# Design review: a minibinder against a nucleotidyltransferase domain-containing protein

The target is a nucleotidyltransferase domain-containing protein from Alphaproteobacteria.

Target sequence: MRRDEAIARLRAAEPEIRARGVGGLYLFGSVARDAGEAHSDIDVFVDPDPTRRFGFGEFMAVYELLQERLGAKVDYTTREGLHRRLRPEIKNMAVRVL

Starting binder sequence: SLTVDDLEDVFDIVWAIQIPDPEEQEAAMKKFMKQYQKYKKAKDKSADKAIETVRELLNFIRDNSHLNDDGKAKLDEAFSLLEEVANN

The predicted pose of the binder on its target:
Amino acid sequence: MRRDEAIARLRAAEPEIRARGVGGLYLFGSVARDAGEAHSDIDVFVDPDPTRRFGFGEFMAVYELLQERLGAKVDYTTREGLHRRLRPEIKNMAVRVL
Amino acid sequence: SLTVDDLEDVFDIVWAIQIPDPEEQEAAMKKFMKQYQKYKKAKDKSADKAIETVRELLNFIRDNSHLNDDGKAKLDEAFSLLEEVANN
């Protein structure tokens, strides 16, 4: 999927994503570099909105919404999840979408 | 009284567990997300299936992860809540 198309689909879903407690959403990986192939996973991480509840149910509802609206498999985590995976360099290559 | 819907709280407890080894953390997270999806499908159809789905997750974490004291305490809390639902 092209980067511009992924961004457009994500922005069209912004109200639904934010309603589930997301404060920010980022693309990373091959799609963020506009190097994704047709079957590439779309790499996304989110930041919680500190003023809203963001439990595991909300985290998973966003995951399902992202896969539905992108029509593709999503590699999905939080900013903290990237840190725990010892992949802090991803933050330097991420594109903020929301 | 406690029902299978209260098992949502188990997932929140488990999500807060920090697993020091990154490969173990990733494996646990994959199992976690899979078991949550199964739990959501089962909870309105079969309490036994919902409970077993959550038990499989907790057993997987216990059997495949090296936890610090805080993580062990959270896992014990999660098991306690699961058994409370299962015995109700």
């Amino acid at each position: 999927m092209r980067r511009d198309e992924a961004i457009a689909r994500l922005r069209a879903a912004e109200p639904e994503i934010r309603a589930r407690g997301v404060g920010g959403l980022y693309l990373f990986g091959s799609v963020a570099r506009d190097a994704g192939e047709a079957h590439s996973d779309i790499d996304v991480f989110v930041d919680p909105d500190p003023t809203r509840r963001f439990g595991f149910g909300e985290f998973m509802a966003v995951y399902e919404l992202l896969q539905e609206r992108l029509g593709a498999k999503v590699d999905y985590t939080t900013r903290e999840g990237l840190h725990r995976r010892l992949r802090p360099e991803i933050k330097n290559m991420a594109v903020r979408v929301l | 009284s406690l029902t299978v819907d209260d098992l949502e709280d188990v997932f929140d407890i488990v999500w807060a567990i920090q697993i020091p080894d990154p490969e173990e953390q990733e494996a646990a997270m994959k199992k976690f997300m899979k078991q949550y999806q199964k739990y959501k499908k089962a909870k309105d159809k079969s309490a036994d299936k919902a409970i077993e789905t959550v038990r499989e997750l907790l057993n997987f974490i216990r059997d495949n992860s090296h936890l610090n004291d805080d993580g062990k305490a959270k896992l014990d809390e999660a098991f306690s809540l699961l058994e409370e639902v299962a015995n109700n």

All structures and effects on binding described here are computed predictions, and none has been tested by experiment.

## Trial 1: Trp15→Arg

Trp15→Arg replaces a residue on the binder's first helix that lies against target Phe54, Gly55, Phe56 and Phe59. The variant ranks far worse than the starting design, which remains the baseline. No reliable bound arrangement emerges, probably because a flexible, charged side chain cannot substitute for a broad ring on this aromatic patch.

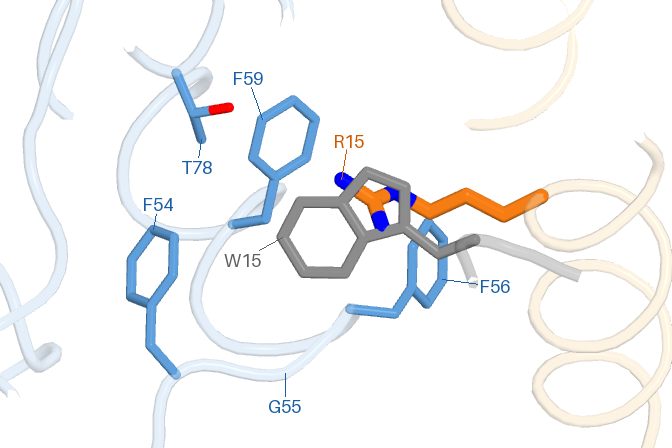
Trp15→Arg, with the old side chain in gray, the new one in orange, and target Phe54, Gly55, Phe56, Phe59 and Thr78 in blue. Dashes in these pictures mark polar contacts in a single prediction; the text goes by what most predictions agree on, which may be fewer bonds.

## Trial 2: Phe11→Met

One helical turn away, Phe11→Met changes a binder ring that touches target Phe56. The result is a large predicted loss, and Phe11 stays. The binder's placement becomes uncertain. Methionine is also nonpolar, so the ring's shape or rigidity seems to matter.

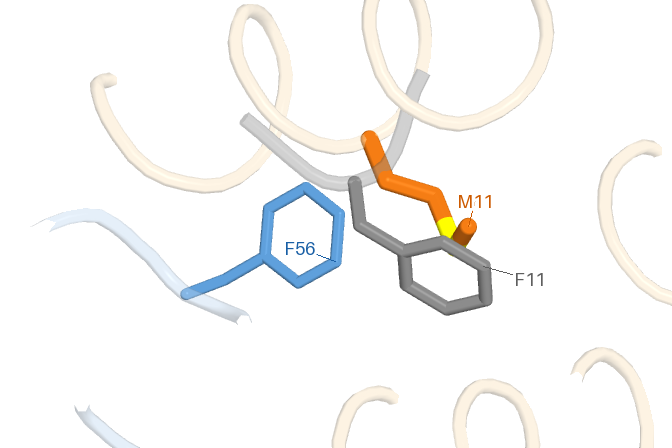
Phe11→Met beside target Phe56.

## Trial 3: Ile19→Leu

Ile19→Leu alters a first-helix binder residue with no lasting target contact. It outperforms the baseline in silico and is carried forward. Leu19 makes no steady contact either, so contacts do not explain the gain. Leucine's greater preference for helices may contribute.

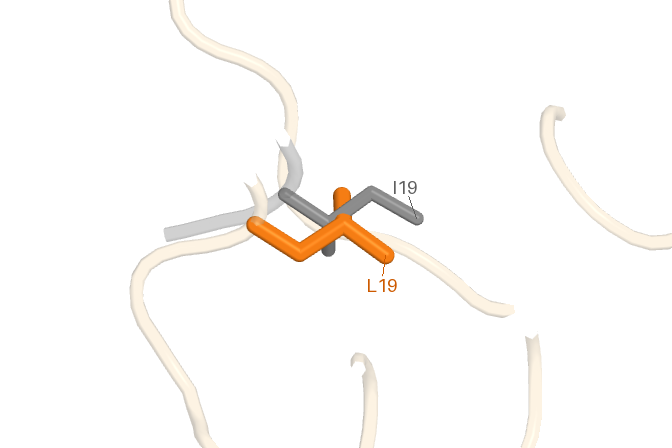
Ile19→Leu, with no target residue near enough to draw.

## Trial 4: Pro20→Gln

Pro20→Gln replaces the neighboring binder proline, which does not consistently touch the target. The ranking is essentially unchanged, and the baseline stands. Gln20 also stays off the target, but contacts shift around it. Binder Trp15 reaches target Thr78, and binder Leu19 reaches target Glu80. Binder Pro22 trades target Arg85 and Leu86 for Gly81, while binder Gln25 leaves target Arg84. These changes may offset one another.

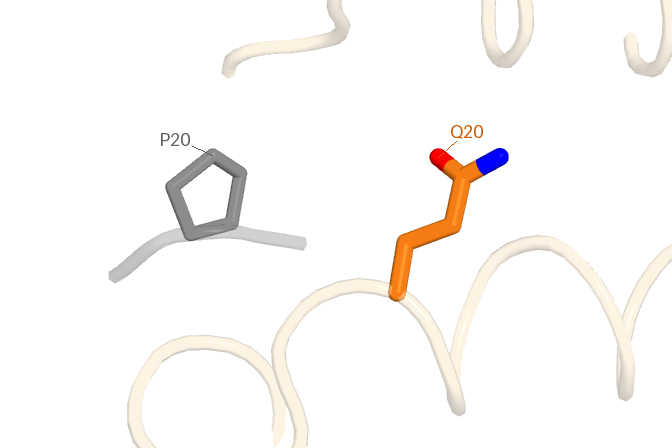
Pro20→Gln, with the old binder overlaid on the new pose and no target residue close enough to show.

## Trial 5: Met29→Ile

On the binder's second helix, Met29→Ile changes a side chain resting on target Phe56 and Phe59. It is predicted to diminish binding sharply and is dropped. The modeled complex has no dependable geometry. Isoleucine is shorter and branches near the backbone, so it may fit poorly where methionine can bend around the rings.

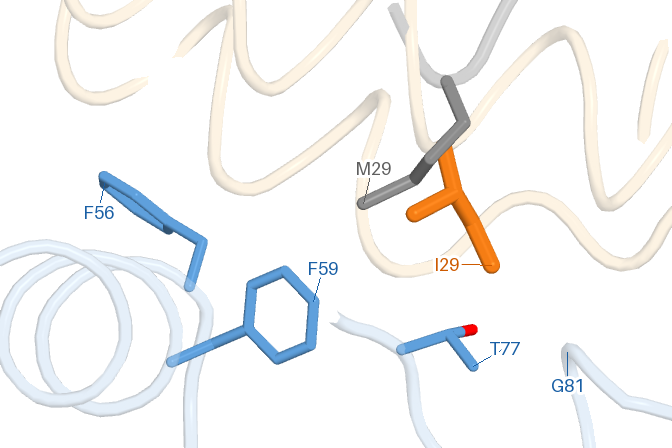
Met29→Ile with target Phe56, Phe59, Thr77 and Gly81.

## Trial 6: Phe32→Ile

Phe32→Ile replaces another second-helix binder residue in contact with target Phe56. This variant ranks better and becomes the baseline. Ile32 keeps that contact, and binder Met33 now also reaches target Phe56, while binder Pro22 loses target Arg85. The smaller side chain may let the helix settle more closely around the target ring.

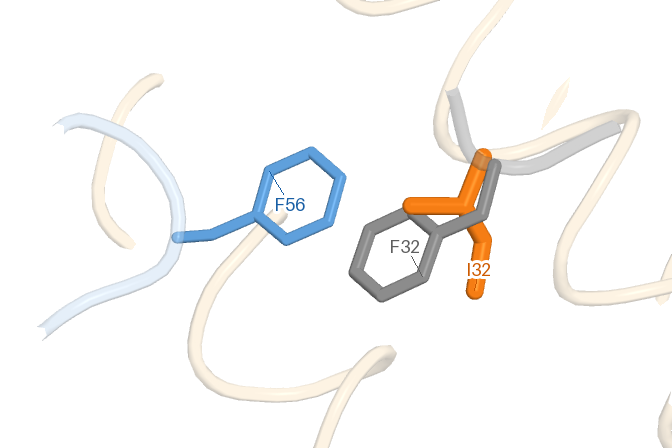
Phe32→Ile beside target Phe56.

## Trial 7: Glu52→Lys

Glu52→Lys reverses a charge on the binder's third helix, at a site without regular target contact. Predicted binding is about the same, and Glu52 is retained. The lysine finds no partner on the target, which likely explains the indifference.

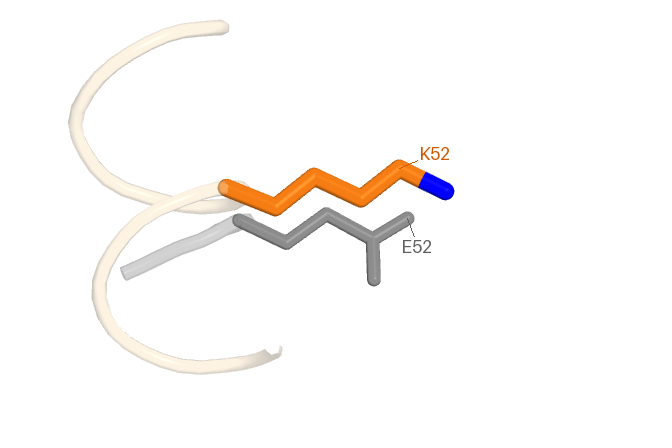
Glu52→Lys, with no target residue within drawing range.

## Trial 8: Glu8→Asp + Gln25→His + Met33→Leu + Gln37→Phe

This trial combines Glu8→Asp + Gln25→His + Met33→Leu + Gln37→Phe. Binder Glu8 grazes target Gly57, and binder Gln25 touches target Arg84. Binder Met33 spans target Phe56, Phe59, Met60 and Tyr63, while binder Gln37 meets target Met60 and hydrogen-bonds to target Glu64.

The combination underperforms badly in silico and is discarded. It yields no trustworthy pose. Leucine has less reach than methionine, and phenylalanine cannot make glutamine's hydrogen bond, but no single replacement can be blamed.

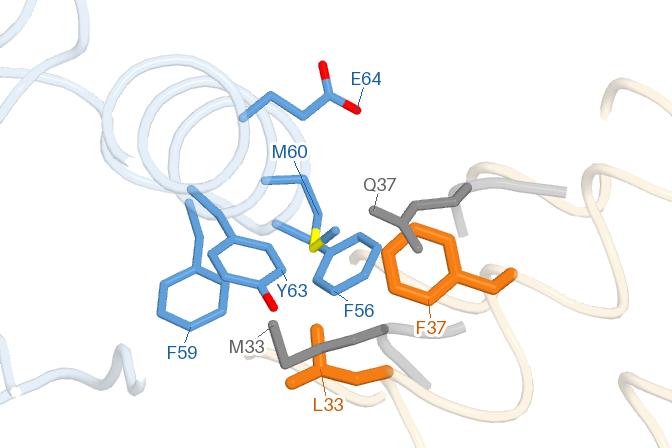
Met33→Leu + Gln37→Phe with target Phe56, Phe59, Met60, Tyr63 and Glu64.

## Trial 9: Leu81→Ile

Leu81→Ile changes a residue on the binder's fourth helix that does not engage the target. It ranks level with the baseline and is not adopted. Ile81 likewise stays out of the interface, and the fold apparently tolerates this conservative swap.

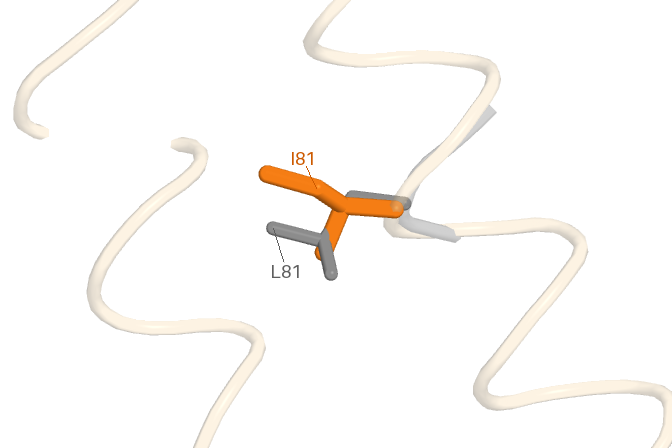
Leu81→Ile, with no target residue close enough to appear.

## Trial 10: Gln18→Glu

Gln18→Glu adds a negative charge where the binder's first helix meets target Arg84. There is no clear predicted gain or loss, so the baseline holds. Glu18 keeps the contact and forms a salt bridge with that arginine, but also sits near target Glu80. Repulsion between the acids may cancel the attraction, or this position may simply contribute little.

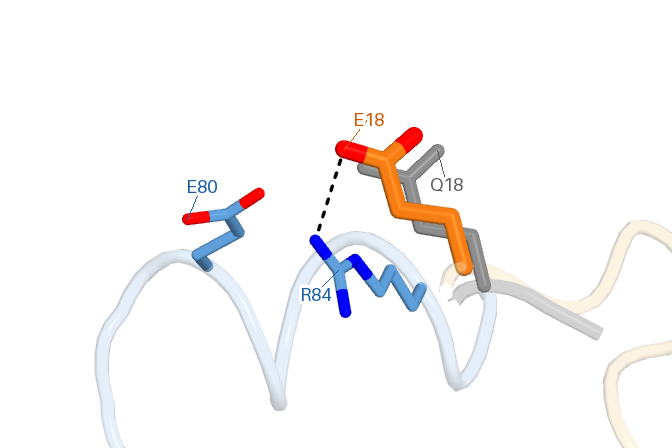
Gln18→Glu with target Glu80 and Arg84.

## Trial 11: Met33→Phe

Met33→Phe puts a ring at the binder position touching target Phe56, Phe59, Met60 and Tyr63. The variant ranks worse, and methionine stays. Phe33 touches the same residues, but binder Gln25 loses target Arg84 and binder Met29 loses target Phe59. The rigid ring may conform less well to this surface and displace its neighbors.

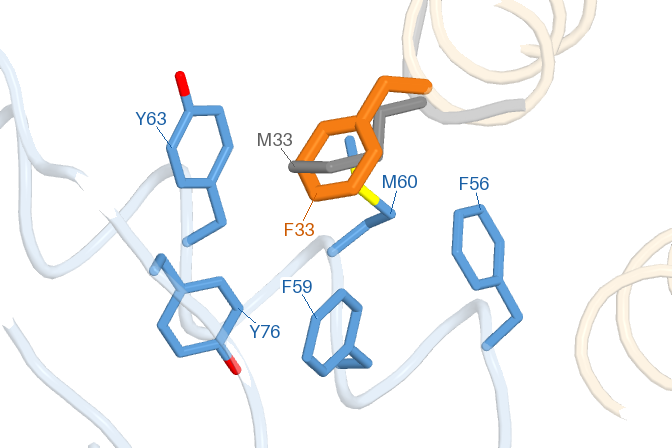
Met33→Phe with target Phe56, Phe59, Met60, Tyr63 and Tyr76.

## Trial 12: Asp12→Gly + Pro22→Lys + Tyr36→Leu + Gln37→Lys

The replacements here are Asp12→Gly + Pro22→Lys + Tyr36→Leu + Gln37→Lys. Binder Asp12 forms a salt bridge with target Arg53 and a hydrogen bond to the backbone of target Phe56. Binder Pro22 touches target Leu86, binder Tyr36 covers target Phe56 and Met60, and binder Gln37 engages target Met60 and Glu64.

A large predicted loss follows, leaving the baseline unchanged. No well-defined complex is obtained. Glycine removes the acidic side chain and tends to loosen helices, which is a plausible cause, although the other replacements could matter as much.

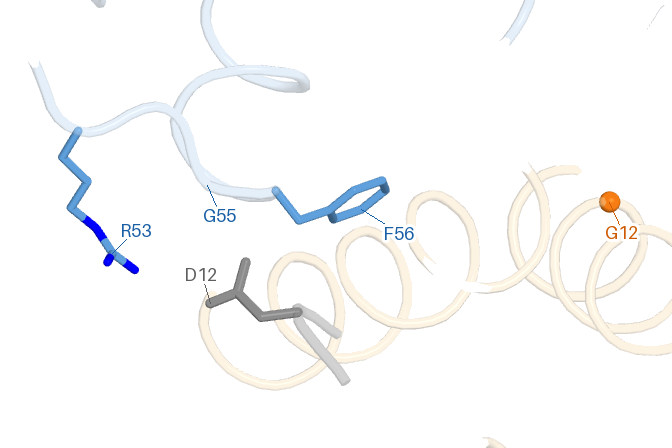
Asp12→Gly, with the variant overlaid on the earlier design's pose, beside target Arg53, Gly55 and Phe56.

## Trial 13: Gln25→Met

Gln25→Met makes a binder side chain lying against target Arg84 nonpolar. It performs comparably in silico and is not kept. Met25 preserves the contact, suggesting that the amide adds little here.

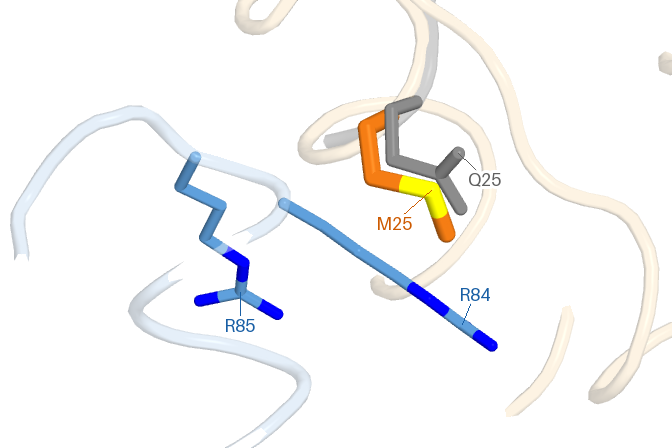
Gln25→Met with target Arg84 and Arg85.

## Trial 14: Gln18→Ala

Gln18→Ala trims another binder side chain that touches target Arg84. The ranking hardly moves, and Gln18 remains. Alanine gives up the contact at no evident cost. Together with the glutamate result, this suggests that position 18 carries little of the interface.

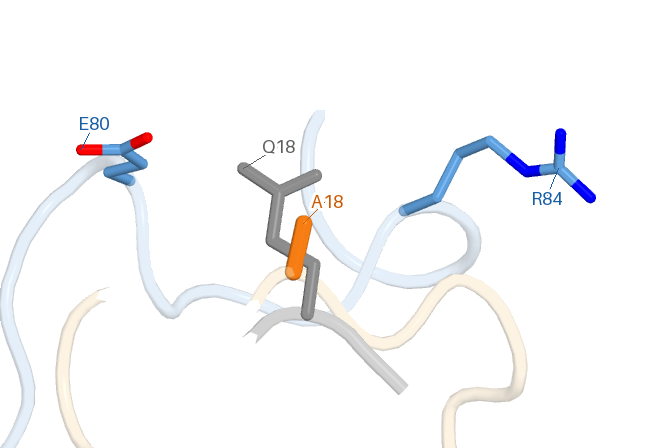
Gln18→Ala with target Glu80 and Arg84.

## Trial 15: Met33→Ala

Met33→Ala shortens the binder side chain spanning target Phe56, Phe59, Met60 and Tyr63. It is predicted to diminish binding and is set aside. Ala33 reaches only target Met60, and binder Met29 again loses target Phe59. Since both alanine and phenylalanine fall short, the site appears to favor length combined with flexibility.

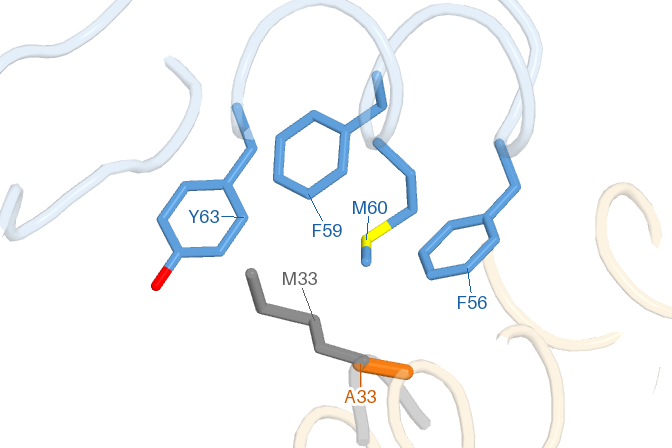
Met33→Ala with target Phe56, Phe59, Met60 and Tyr63.

## Trial 16: Asp9→Glu + Pro20→Gln + Glu23→Thr + Gln25→Asn

This variant carries Asp9→Glu + Pro20→Gln + Glu23→Thr + Gln25→Asn. Of the binder residues replaced, only Gln25 has a steady contact, with target Arg84. The set is predicted to boost binding and becomes the baseline.

Thr23, in the binder's loop, now rests on target His83 and Arg84 and hydrogen-bonds to the latter's backbone. Binder Glu9, Gln20 and Asn25 make no lasting contact. Binder Trp15, Leu19 and Pro22 gain target Thr78, Glu80 and Gly81, respectively, while binder Met33 leaves target Phe56. Pro20→Gln alone produces those same gains without ranking better, so Thr23 is a plausible contributor, though its effect is not isolated.

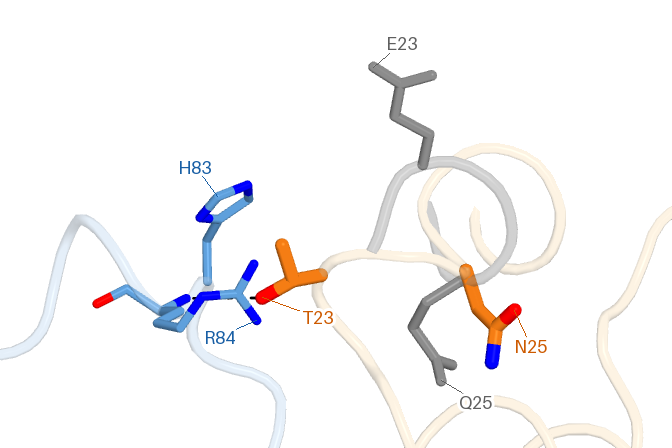
Glu23→Thr + Gln25→Asn, with the old binder overlaid on the new pose, beside target His83 and Arg84.

## Trial 17: Leu19→Ile + Glu24→Gln + Ile32→Val + Tyr36→Ala

This trial applies Leu19→Ile + Glu24→Gln + Ile32→Val + Tyr36→Ala. Binder Leu19 touches target Glu80, and binder Glu24 brushes target Arg84. Binder Ile32 and Tyr36 both meet target Phe56, with the tyrosine also covering target Gly57 and Met60.

The variant ranks far worse and is not retained. Binder Val32 and Ala36 touch only target Phe56, while Ile19 and Gln24 have no steady partner. Elsewhere, the binder loses its Asp12 salt bridge, its Thr23 hydrogen bond and the contact of Trp15 with target Thr78. Binder Pro22 gains target Glu80, and binder Lys40 forms a salt bridge with target Glu64, evidently without compensating. Thinner nonpolar packing may unsettle the interface, but the individual effects cannot be separated.

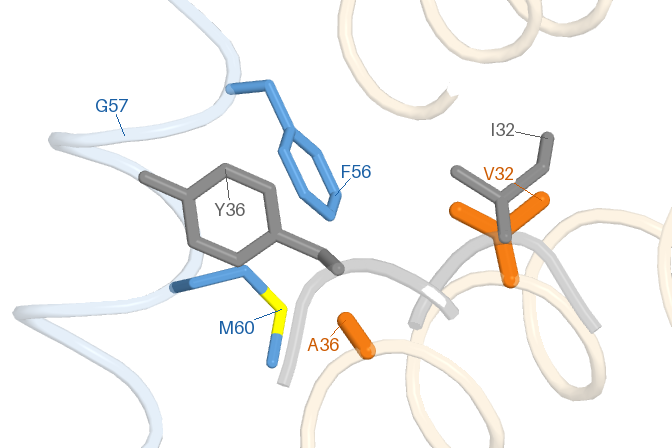
Tyr36→Ala + Ile32→Val with target Phe56, Gly57 and Met60.

## The resulting design

The best design comes from trial 16 and carries Asp9→Glu + Ile19→Leu + Pro20→Gln + Glu23→Thr + Gln25→Asn + Phe32→Ile. It ranks far better than the start, and its interface is predicted with confidence.

Final binder sequence: SLTVDDLEEVFDIVWAIQLQDPTENEAAMKKIMKQYQKYKKAKDKSADKAIETVRELLNFIRDNSHLNDDGKAKLDEAFSLLEEVANN

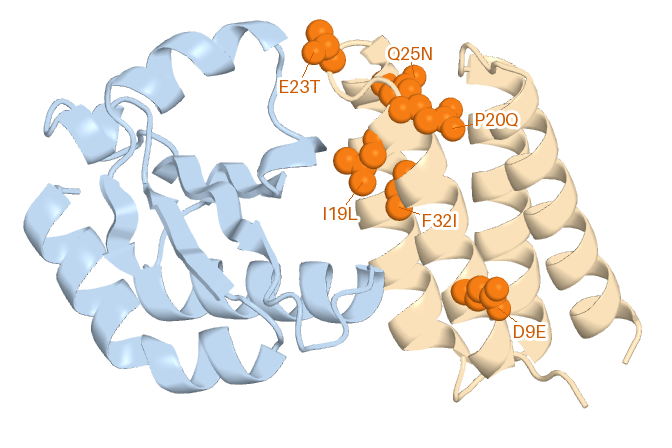
The whole final complex, with the target in pale blue, the binder in pale orange and side chains that differ from the start as orange spheres.

## What this target wants from a binder

The predictions favor closely fitted nonpolar coverage of target Phe56, Phe59, Met60 and Tyr63. On the binder, that means aromatic rings at 11 and 15, flexible methionines at 29 and 33, and isoleucine over phenylalanine at 32. Binder Tyr36 and Gln37 complete the patch and appear worth keeping, although they are changed only in combinations.

At the edges, the favored design pairs binder Asp12 with target Arg53 and the Phe56 backbone, and binder Thr23 with the target Arg84 backbone. Neither is tested alone. Leucine is preferred to isoleucine at binder position 19, while the single replacements at 18, 20, 25, 52 and 81 make little difference.

The predictions argue against arginine at binder position 15, methionine at 11, isoleucine at 29, and either phenylalanine or alanine at 33. Around the target's aromatic patch, a side chain seems to need a matching shape as well as nonpolar character.